Reshaping a minibinder against adenosylcobinamide kinase

The target is bacterial adenosylcobinamide kinase, or possibly one domain of it: MAKIIMVTGGARSGKSTFAQKIAKKFGNNILYIATAIPFDDGMRDRIKKHKNARPKDWKTLEQFKNFDNLLNNEEFLISDTIIFECMTLMVSNLLLKHNVDFDKIDYNKIDEIEKEIFVEVEKLIKIIKIKEKNMIIVTNEVGMGIVPSYKLGNIFRDIAGRINQYLAKNSDEVYITISGIPLKLK

The starting design is a 66-residue minibinder: STRRAALVLLYDIKREYYADLLDAAQNNEDGDPEWIEFLEDIMDDLSDAIDRYASDDDDDDDDDDD

This is the structural model for those sequences.
Amino acid sequence: MAKIIMVTGGARSGKSTFAQKIAKKFGNNILYIATAIPFDDGMRDRIKKHKNARPKDWKTLEQFKNFDNLLNNEEFLISDTIIFECMTLMVSNLLLKHNVDFDKIDYNKIDEIEKEIFVEVEKLIKIIKIKEKNMIIVTNEVGMGIVPSYKLGNIFRDIAGRINQYLAKNSDEVYITISGIPLKLK
Amino acid sequence: STRRAALVLLYDIKREYYADLLDAAQNNEDGDPEWIEFLEDIMDDLSDAIDRYASDDDDDDDDDDD
């Protein structure tokens, strides 16, 4: 039976270690969806320079939006288990793609952006359920960490927190990792 | 500026992402030293980028705008 499992926690809490451990128990055809995308040519060049380093054997898809396109992705279609790492970075990418002055942004525009982010997250969850994939979603407890006091930091923290509540509601199991120790919440 | 703050936030979130991956790689019994070295290099690059954009002085010189 396919399951959606949410793994949350703070920085260096053991989230990724635990998520990979779960994924190995679920299947042999694992697709890793990485939401980290290079922002500039300097970062892209460094990733390219190290592409011959031996990454994990899991197939990797670099993507943070337009997840309805997974239905046309052959690596997704043949996989039985997805590691999605991470929702926090997906949220930040979707927020920061807007070319706006976040110090002067009004609440109506913030609400509009948040709704767009929810649409992408909802697409992902819906597709995973329809295609009956196991998915381990890694996310961060941003509100429990150090968050910059500027307005953009507060906007991000609040949106990420609300997305995490949605994820938890739509996951079969939820874990928080604290100091390398997973605690099952749901 | 807002653009500078956005870059710091994004790089900080990316650094946390790669830090979690590095911890996972170091805890793997079949550890891959080339993967670990790659992650360490990315972490160094991200830390350098954060330091550049988080600086609150004006020593980001613009004396070579030609």
């Amino acid at each position: 039976m396919a399951k959606i499992i949410m793994v949350t926690g703070g920085a260096r809490s053991g989230k990724s270690t635990f998520a990979q451990k779960i994924a190995k128990k679920f299947g042999n055809n694992i697709l890793y969806i990485a939401t980290a995308i290079p922002f500039d040519d300097g970062m892209r060049d460094r990733i390219k320079k190290h592409k011959n380093a031996r990454p994990k054997d899991w197939k990797t898809l670099e993507q943070f939006k337009n997840f309805d396109n997974l239905l046309n992705n052959e690596e997704f279609l043949i996989s039985d288990t997805i590691i999605f790492e991470c929702m926090t970075l997906m949220v930040s990418n979707l927020l920061l793609k807007h070319n706006v002055d976040f110090d002067k942004i009004d609440y109506n525009k913030i609400d509009e952006i948040e709704k767009e982010i929810f649409v992408e997250v909802e697409k992902l969850i819906k597709i995973i359920k329809i295609k009956e994939k196991n998915m381990i979603i890694v996310t961060n407890e941003v509100g429990m960490g150090i968050v910059p006091s500027y307005k953009l930091g507060n906007i991000f923290r609040d949106i990420a927190g609300r997305i995490n509540q949605y994820l938890a509601k739509n996951s079969d199991e939820v874990y928080i990792t604290i100091s390398g120790i997973p605690l099952k919440l749901k | 500026s807002t653009r500078r703050a956005a870059l710091v936030l994004l790089y900080d979130i990316k650094r946390e992402y790669y830090a979690d991956l590095l911890d996972a790689a170091q805890n793997n019994e079949d550890g891959d030293p080339e993967w670990i070295e790659f992650l360490e290099d990315i972490m160094d690059d991200l830390s350098d980028a954060i330091d550049r954009y988080a600086s609150d002085d004006d020593d980001d010189d613009d004396d070579d705008d030609d």

Two binder helices form the interface. The first lays L9, L10 and I13 against a hydrophobic patch around target L89, L96 and F156, then runs past target R12 and K15. The second meets the target from M43 to P55. All structures and binding effects here are computed, and none is a laboratory measurement. Each mutant is compared with the parent sequence, the best design up to that point.

1. The predicted grip of Y11R/N27Q on the target loosens. Binder Y11 only grazes target F39 and D40, and binder N27 grazes target T17. The mutant cannot be placed reliably, and such light contacts do not explain why.

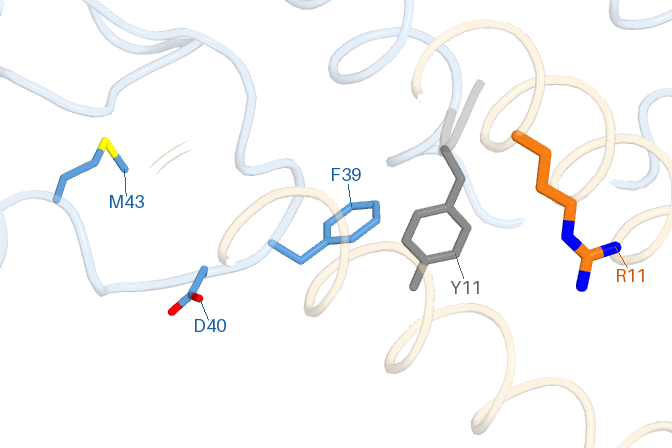
Y11R near target F39, D40 and M43, with the old side chain gray, the new one orange and target residues blue. These views use one predicted model apiece and draw its polar contacts as dashes; some don't hold up in repeat predictions, and the text doesn't count them.

2. For Y17K/D32Q, the predicted call is little change in binding. Binder Y17 hydrogen-bonds to target Y32 and rests against A36, E85 and L89. Lysine instead makes a salt bridge with target E85 and a hydrogen bond to S16, perhaps an even trade. Binder Q32 just brushes target A53.

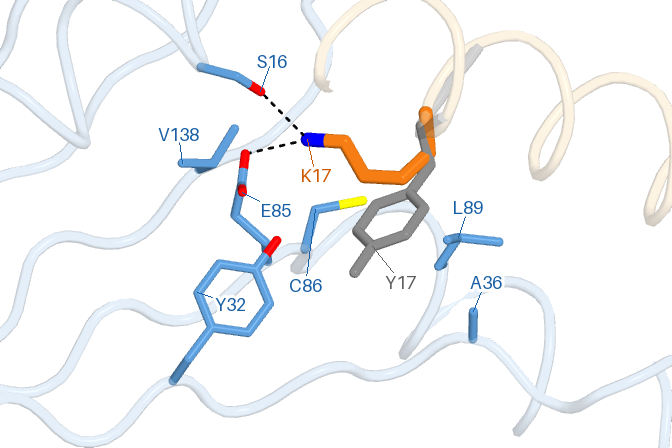
Y17K among target S16, Y32, E85 and L89.

3. Versus the parent sequence, E16S/E34D is predicted to bind about equally well. Serine gives up binder E16's hydrogen bond to target N140, which suggests that bond is dispensable. Binder position 34 skims the target with either acid.

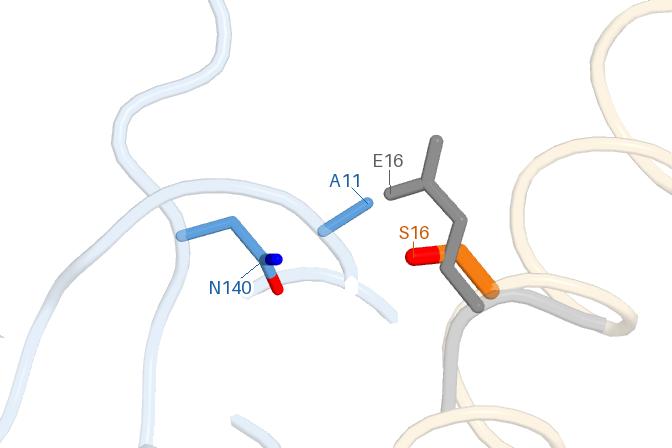
E16S beside target A11 and N140.

4. L7I/L21F is probably a weaker binder than the parent sequence. Binder L7 lightly touches target F39, while binder L21 lies near target S16, Q20, Y32 and E85. A ring might crowd that polar spot, but the mutant's placement is uncertain and either substitution could be responsible.

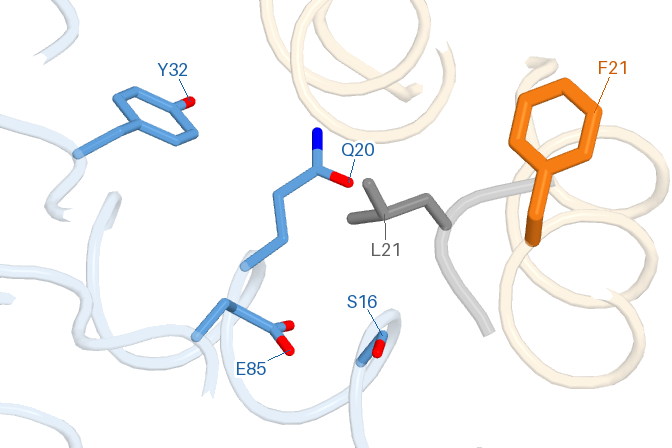
L21F near target S16, Q20, Y32 and E85.

5. With A5F/Y11F, the modelled grip neither tightens nor loosens. Binder position 5 still leans on target Y150 and adds a hydrogen bond involving the backbone, while position 11 loses its faint contacts. The extra bulk at position 5 brings no evident benefit.

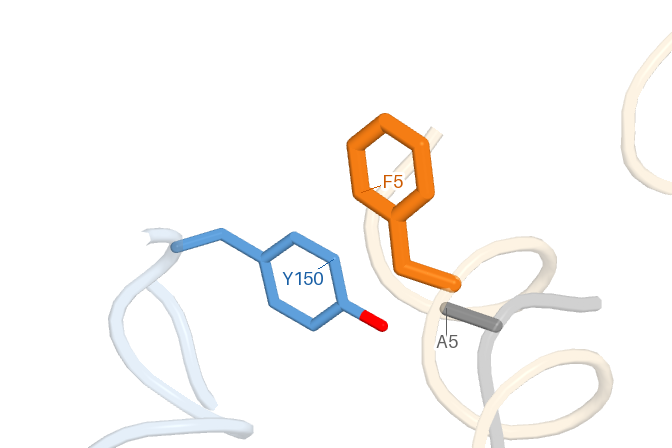
A5F beside target Y150.

6. The prediction for D20K/D32E is sharply reduced binding, with no dependable bound structure. Binder D20 forms a salt bridge with target K15 and a hydrogen bond to the backbone of target R12, whereas binder D32 has no steady partner. Putting a positive charge beside K15 is the likelier problem.

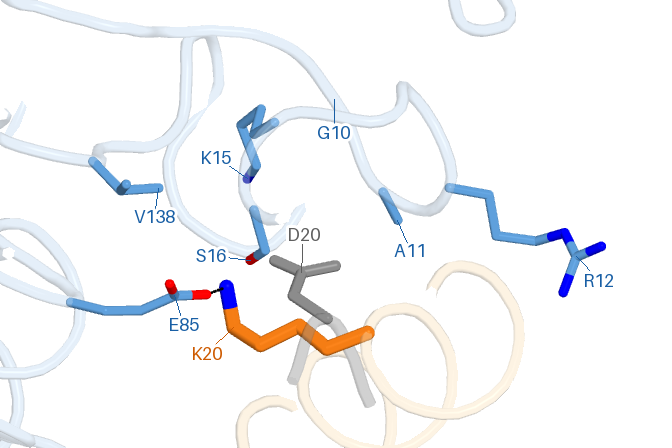
D20K near target R12, K15 and S16.

7. L10Q/Y17F is expected to bind about as well as the parent sequence. Binder Q10 keeps target L96 but loses F39. Binder F17 retains the ring's contacts with target A36, E85 and L89, so the lost hydrogen bond to target Y32 seems optional.

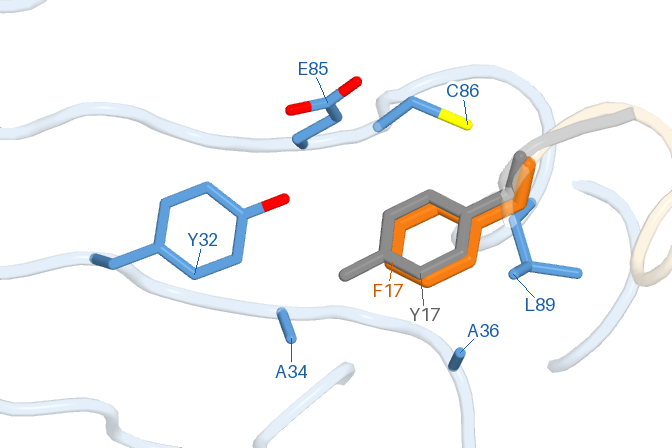
Y17F among target Y32, A36, E85 and L89.

8. A24F/D32L is predicted to be much the weaker binder, and its position on the target is unresolved. Binder A24 sits against target S16 and T17, where a ring may not fit. A cost from putting leucine in the binder's loop cannot be excluded.

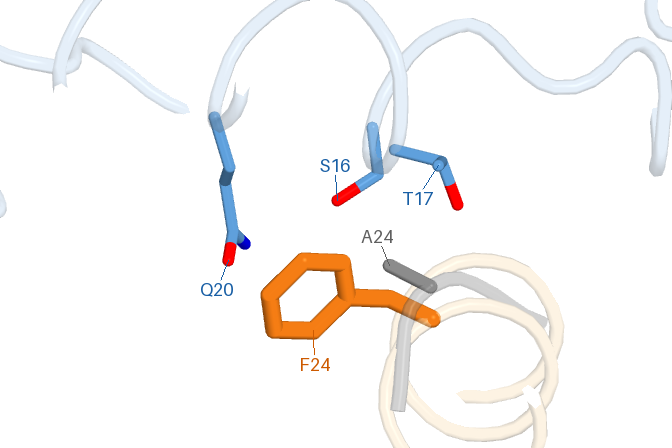
A24F near target S16, T17 and Q20.

9. The computed grip of D23K/F38M loosens greatly, leaving no trustworthy model of the complex. Binder D23 pairs with target R12, and lysine would turn that attraction into repulsion. Binder F38, which lies against target I47 and H50, changes too, so this mutant alone cannot assign the loss.

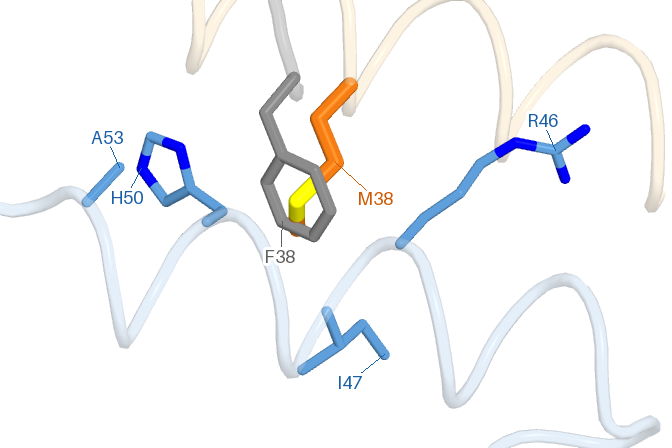
F38M near target R46, I47 and H50.

10. For K14R/D45Q, the predicted call is essentially unchanged binding. Binder R14 stays against target L89 but drops the lysine's hydrogen bond to the backbone of target I37. Binder Q45 exchanges a salt bridge with target R46 for contact with F39. Neither polar link looks essential.

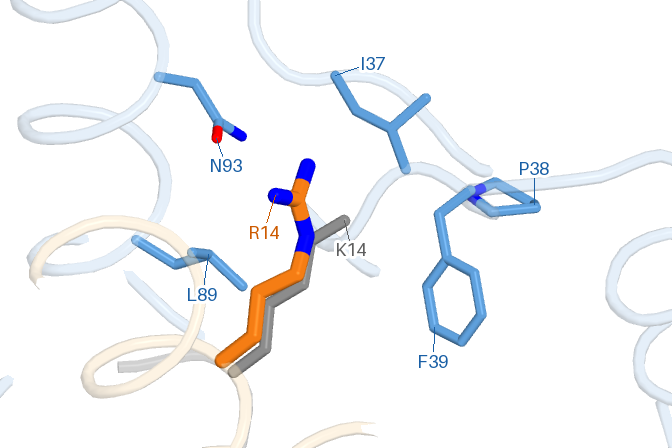
K14R near target I37, F39 and L89.

11. Versus the parent sequence, T2W/F38M is predicted to bind better. Binder T2's hydrogen bonds to target D101 and D103 give way to a broad ring lying along N99, V100 and D101. Binder M38 keeps target I47 and H50 and adds R46. Both carry forward, and methionine's acceptability here points to D23K as the trouble in mutant 9.

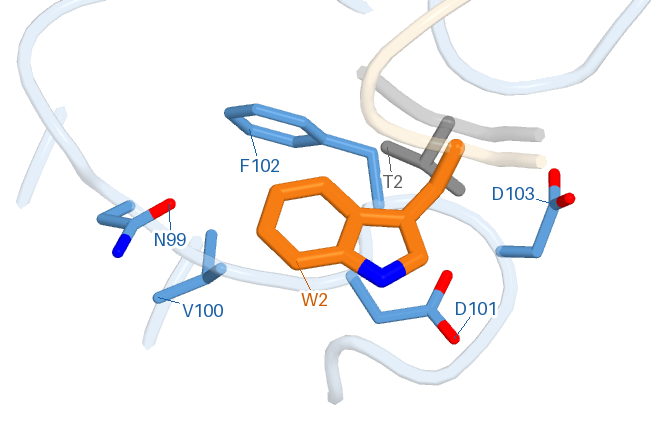
T2W beside target N99, V100, D101 and D103.

12. L10R/K14Y is probably a stronger binder than the new parent sequence. Binder R10 keeps the contact with target L96, plausibly through its hydrocarbon stem. Binder Y14 preserves the lysine's contact with target L89 and hydrogen bond to the I37 backbone, and now nestles against A36 and I37. That fuller fit may explain the gain, and both substitutions stay.

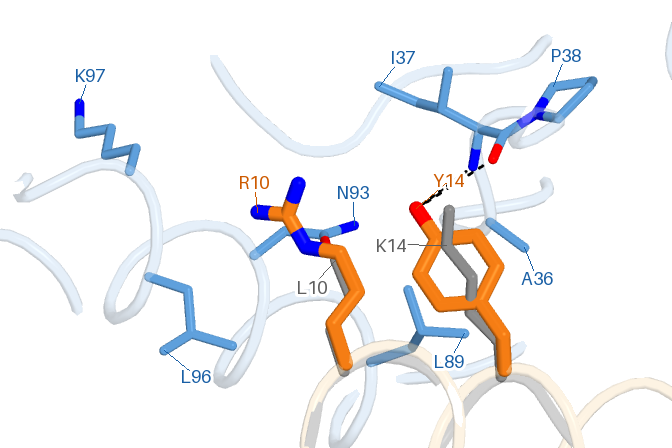
K14Y and L10R near target A36, I37, L89 and L96.

13. The predicted grip of Y11H/D45Y tightens. Binder H11 touches target F39, as the tyrosine does in the parent sequence. Binder Y45 replaces the salt bridge to target R46 with a ring spanning D40, G42, M43 and R46, plus a hydrogen bond to D40. This wider coverage is the likelier contributor, and the pair is kept.

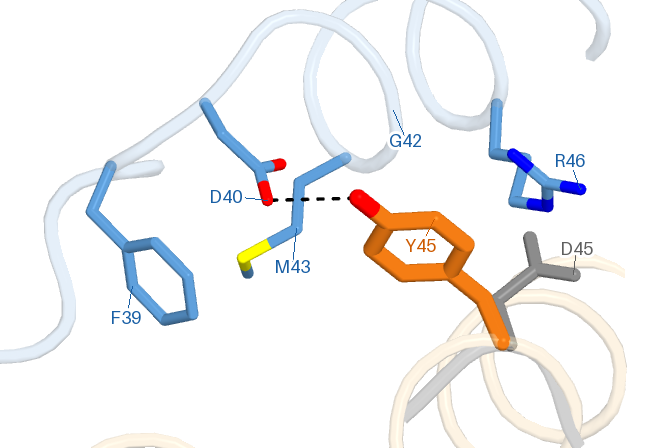
D45Y against target D40, G42, M43 and R46.

14. The prediction for D20P/I42L is a large loss of binding, with no reliable placement. Proline removes binder D20's links to target R12 and K15 and may distort the helix. Binder I42, against target I47, also changes, but this result and mutant 6 together suggest that the aspartate matters.

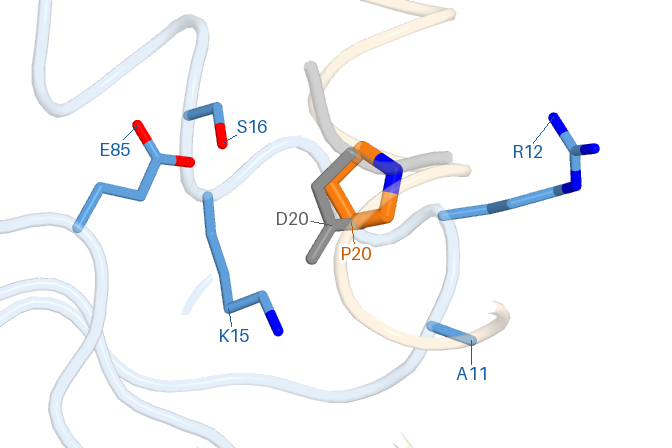
D20P near target A11, R12 and K15.

15. D32N/E34D is modelled to bind about as well as the parent sequence. The hydrogen bond from binder position 32 shifts from the backbone of target R54 to that of A53. Binder D34 keeps the glutamate's hydrogen bond to target H50, so these conservative swaps largely preserve the arrangement.

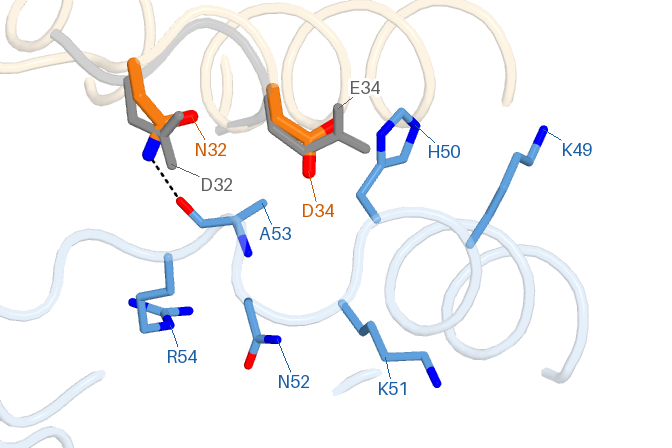
E34D and D32N near target H50, A53 and R54.

16. Against the parent sequence, A6M/W35E is probably the stronger binder. Binder A6 hardly reaches target L96 and L152, while methionine settles against both and N99, apparently filling spare room. Binder E35 trades the tryptophan's contacts with target A53 and P55 for a salt bridge with K56. Both are adopted, even though binder D23 loses its salt bridge to target R12.

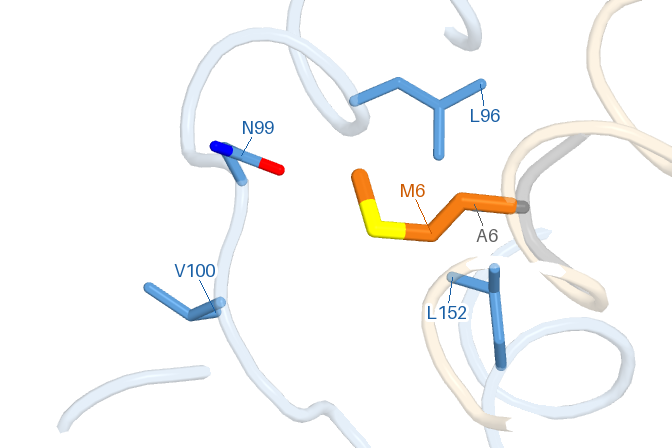
A6M among target L96, N99 and L152.

17. With Y17H/Y45N, the predicted grip loosens. Binder H17 loses the hydrogen bond to target Y32, as the tolerated phenylalanine did in mutant 7. Binder N45 retains only target R46, giving up D40, G42 and M43, which looks like the costlier change.

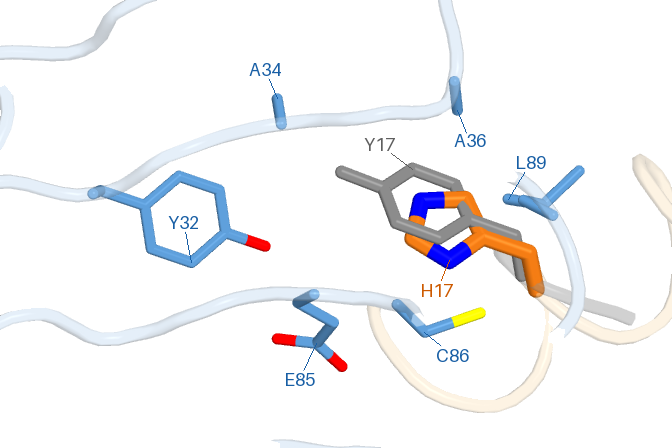
Y17H among target Y32, A36, E85 and L89.

18. For D23E/Y45N, the predicted call is reduced binding. Binder E23 makes fuller contact with target R12 than the aspartate does. Binder N45 hydrogen-bonds to target R46 but again leaves D40, G42 and M43 behind. Its presence in both weaker mutants supports keeping tyrosine, though it is never tested alone.

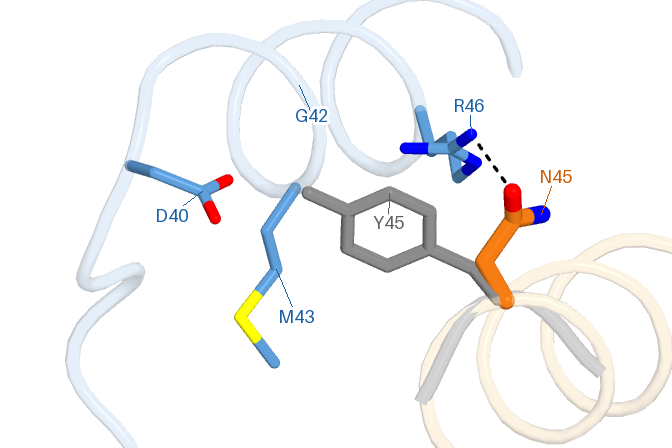
Y45N near target D40, G42, M43 and R46.

The best design overall is mutant 16, which carries T2W/A6M/L10R/Y11H/K14Y/W35E/F38M/D45Y. It has a confidently modelled interface and is predicted to bind far better than the starting design.

Its sequence is: SWRRAMLVLRHDIYREYYADLLDAAQNNEDGDPEEIEMLEDIMDYLSDAIDRYASDDDDDDDDDDD

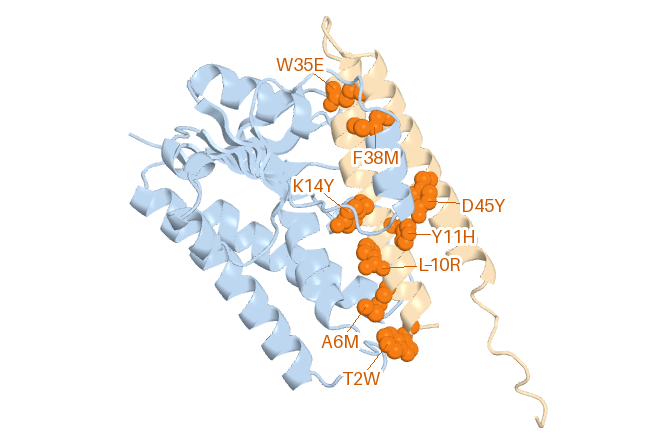
The final complex, with the target pale blue, the binder pale orange and side chains that differ from the start as orange spheres.

So what does this target want? Because substitutions come in pairs, individual credit is an inference, but the predictions favor large side chains that cover more of its surface. On the binder's first helix, M6, L9 and I13 supply hydrophobic contact across target L89, L96, L152 and F156, with W2 along target N99 to D101. Tyrosine suits binder position 14, where it both fits against target I37 and bonds to its backbone. Binder positions 10 and 17 accept more varied chemistry.

On the second helix, the predictions favor tyrosine at binder position 45, across target D40 to R46. They also favor the combination that includes binder M38 against target I47 and H50, and binder E35 facing target K56.

Near target R12 and K15, the favored design keeps binder D20 and a small residue at position 24. The changes to avoid are lysine at binder position 20 or 23, proline at 20, phenylalanine at 24 and asparagine at 45, with more tentative warnings against Y11R/N27Q and L7I/L21F.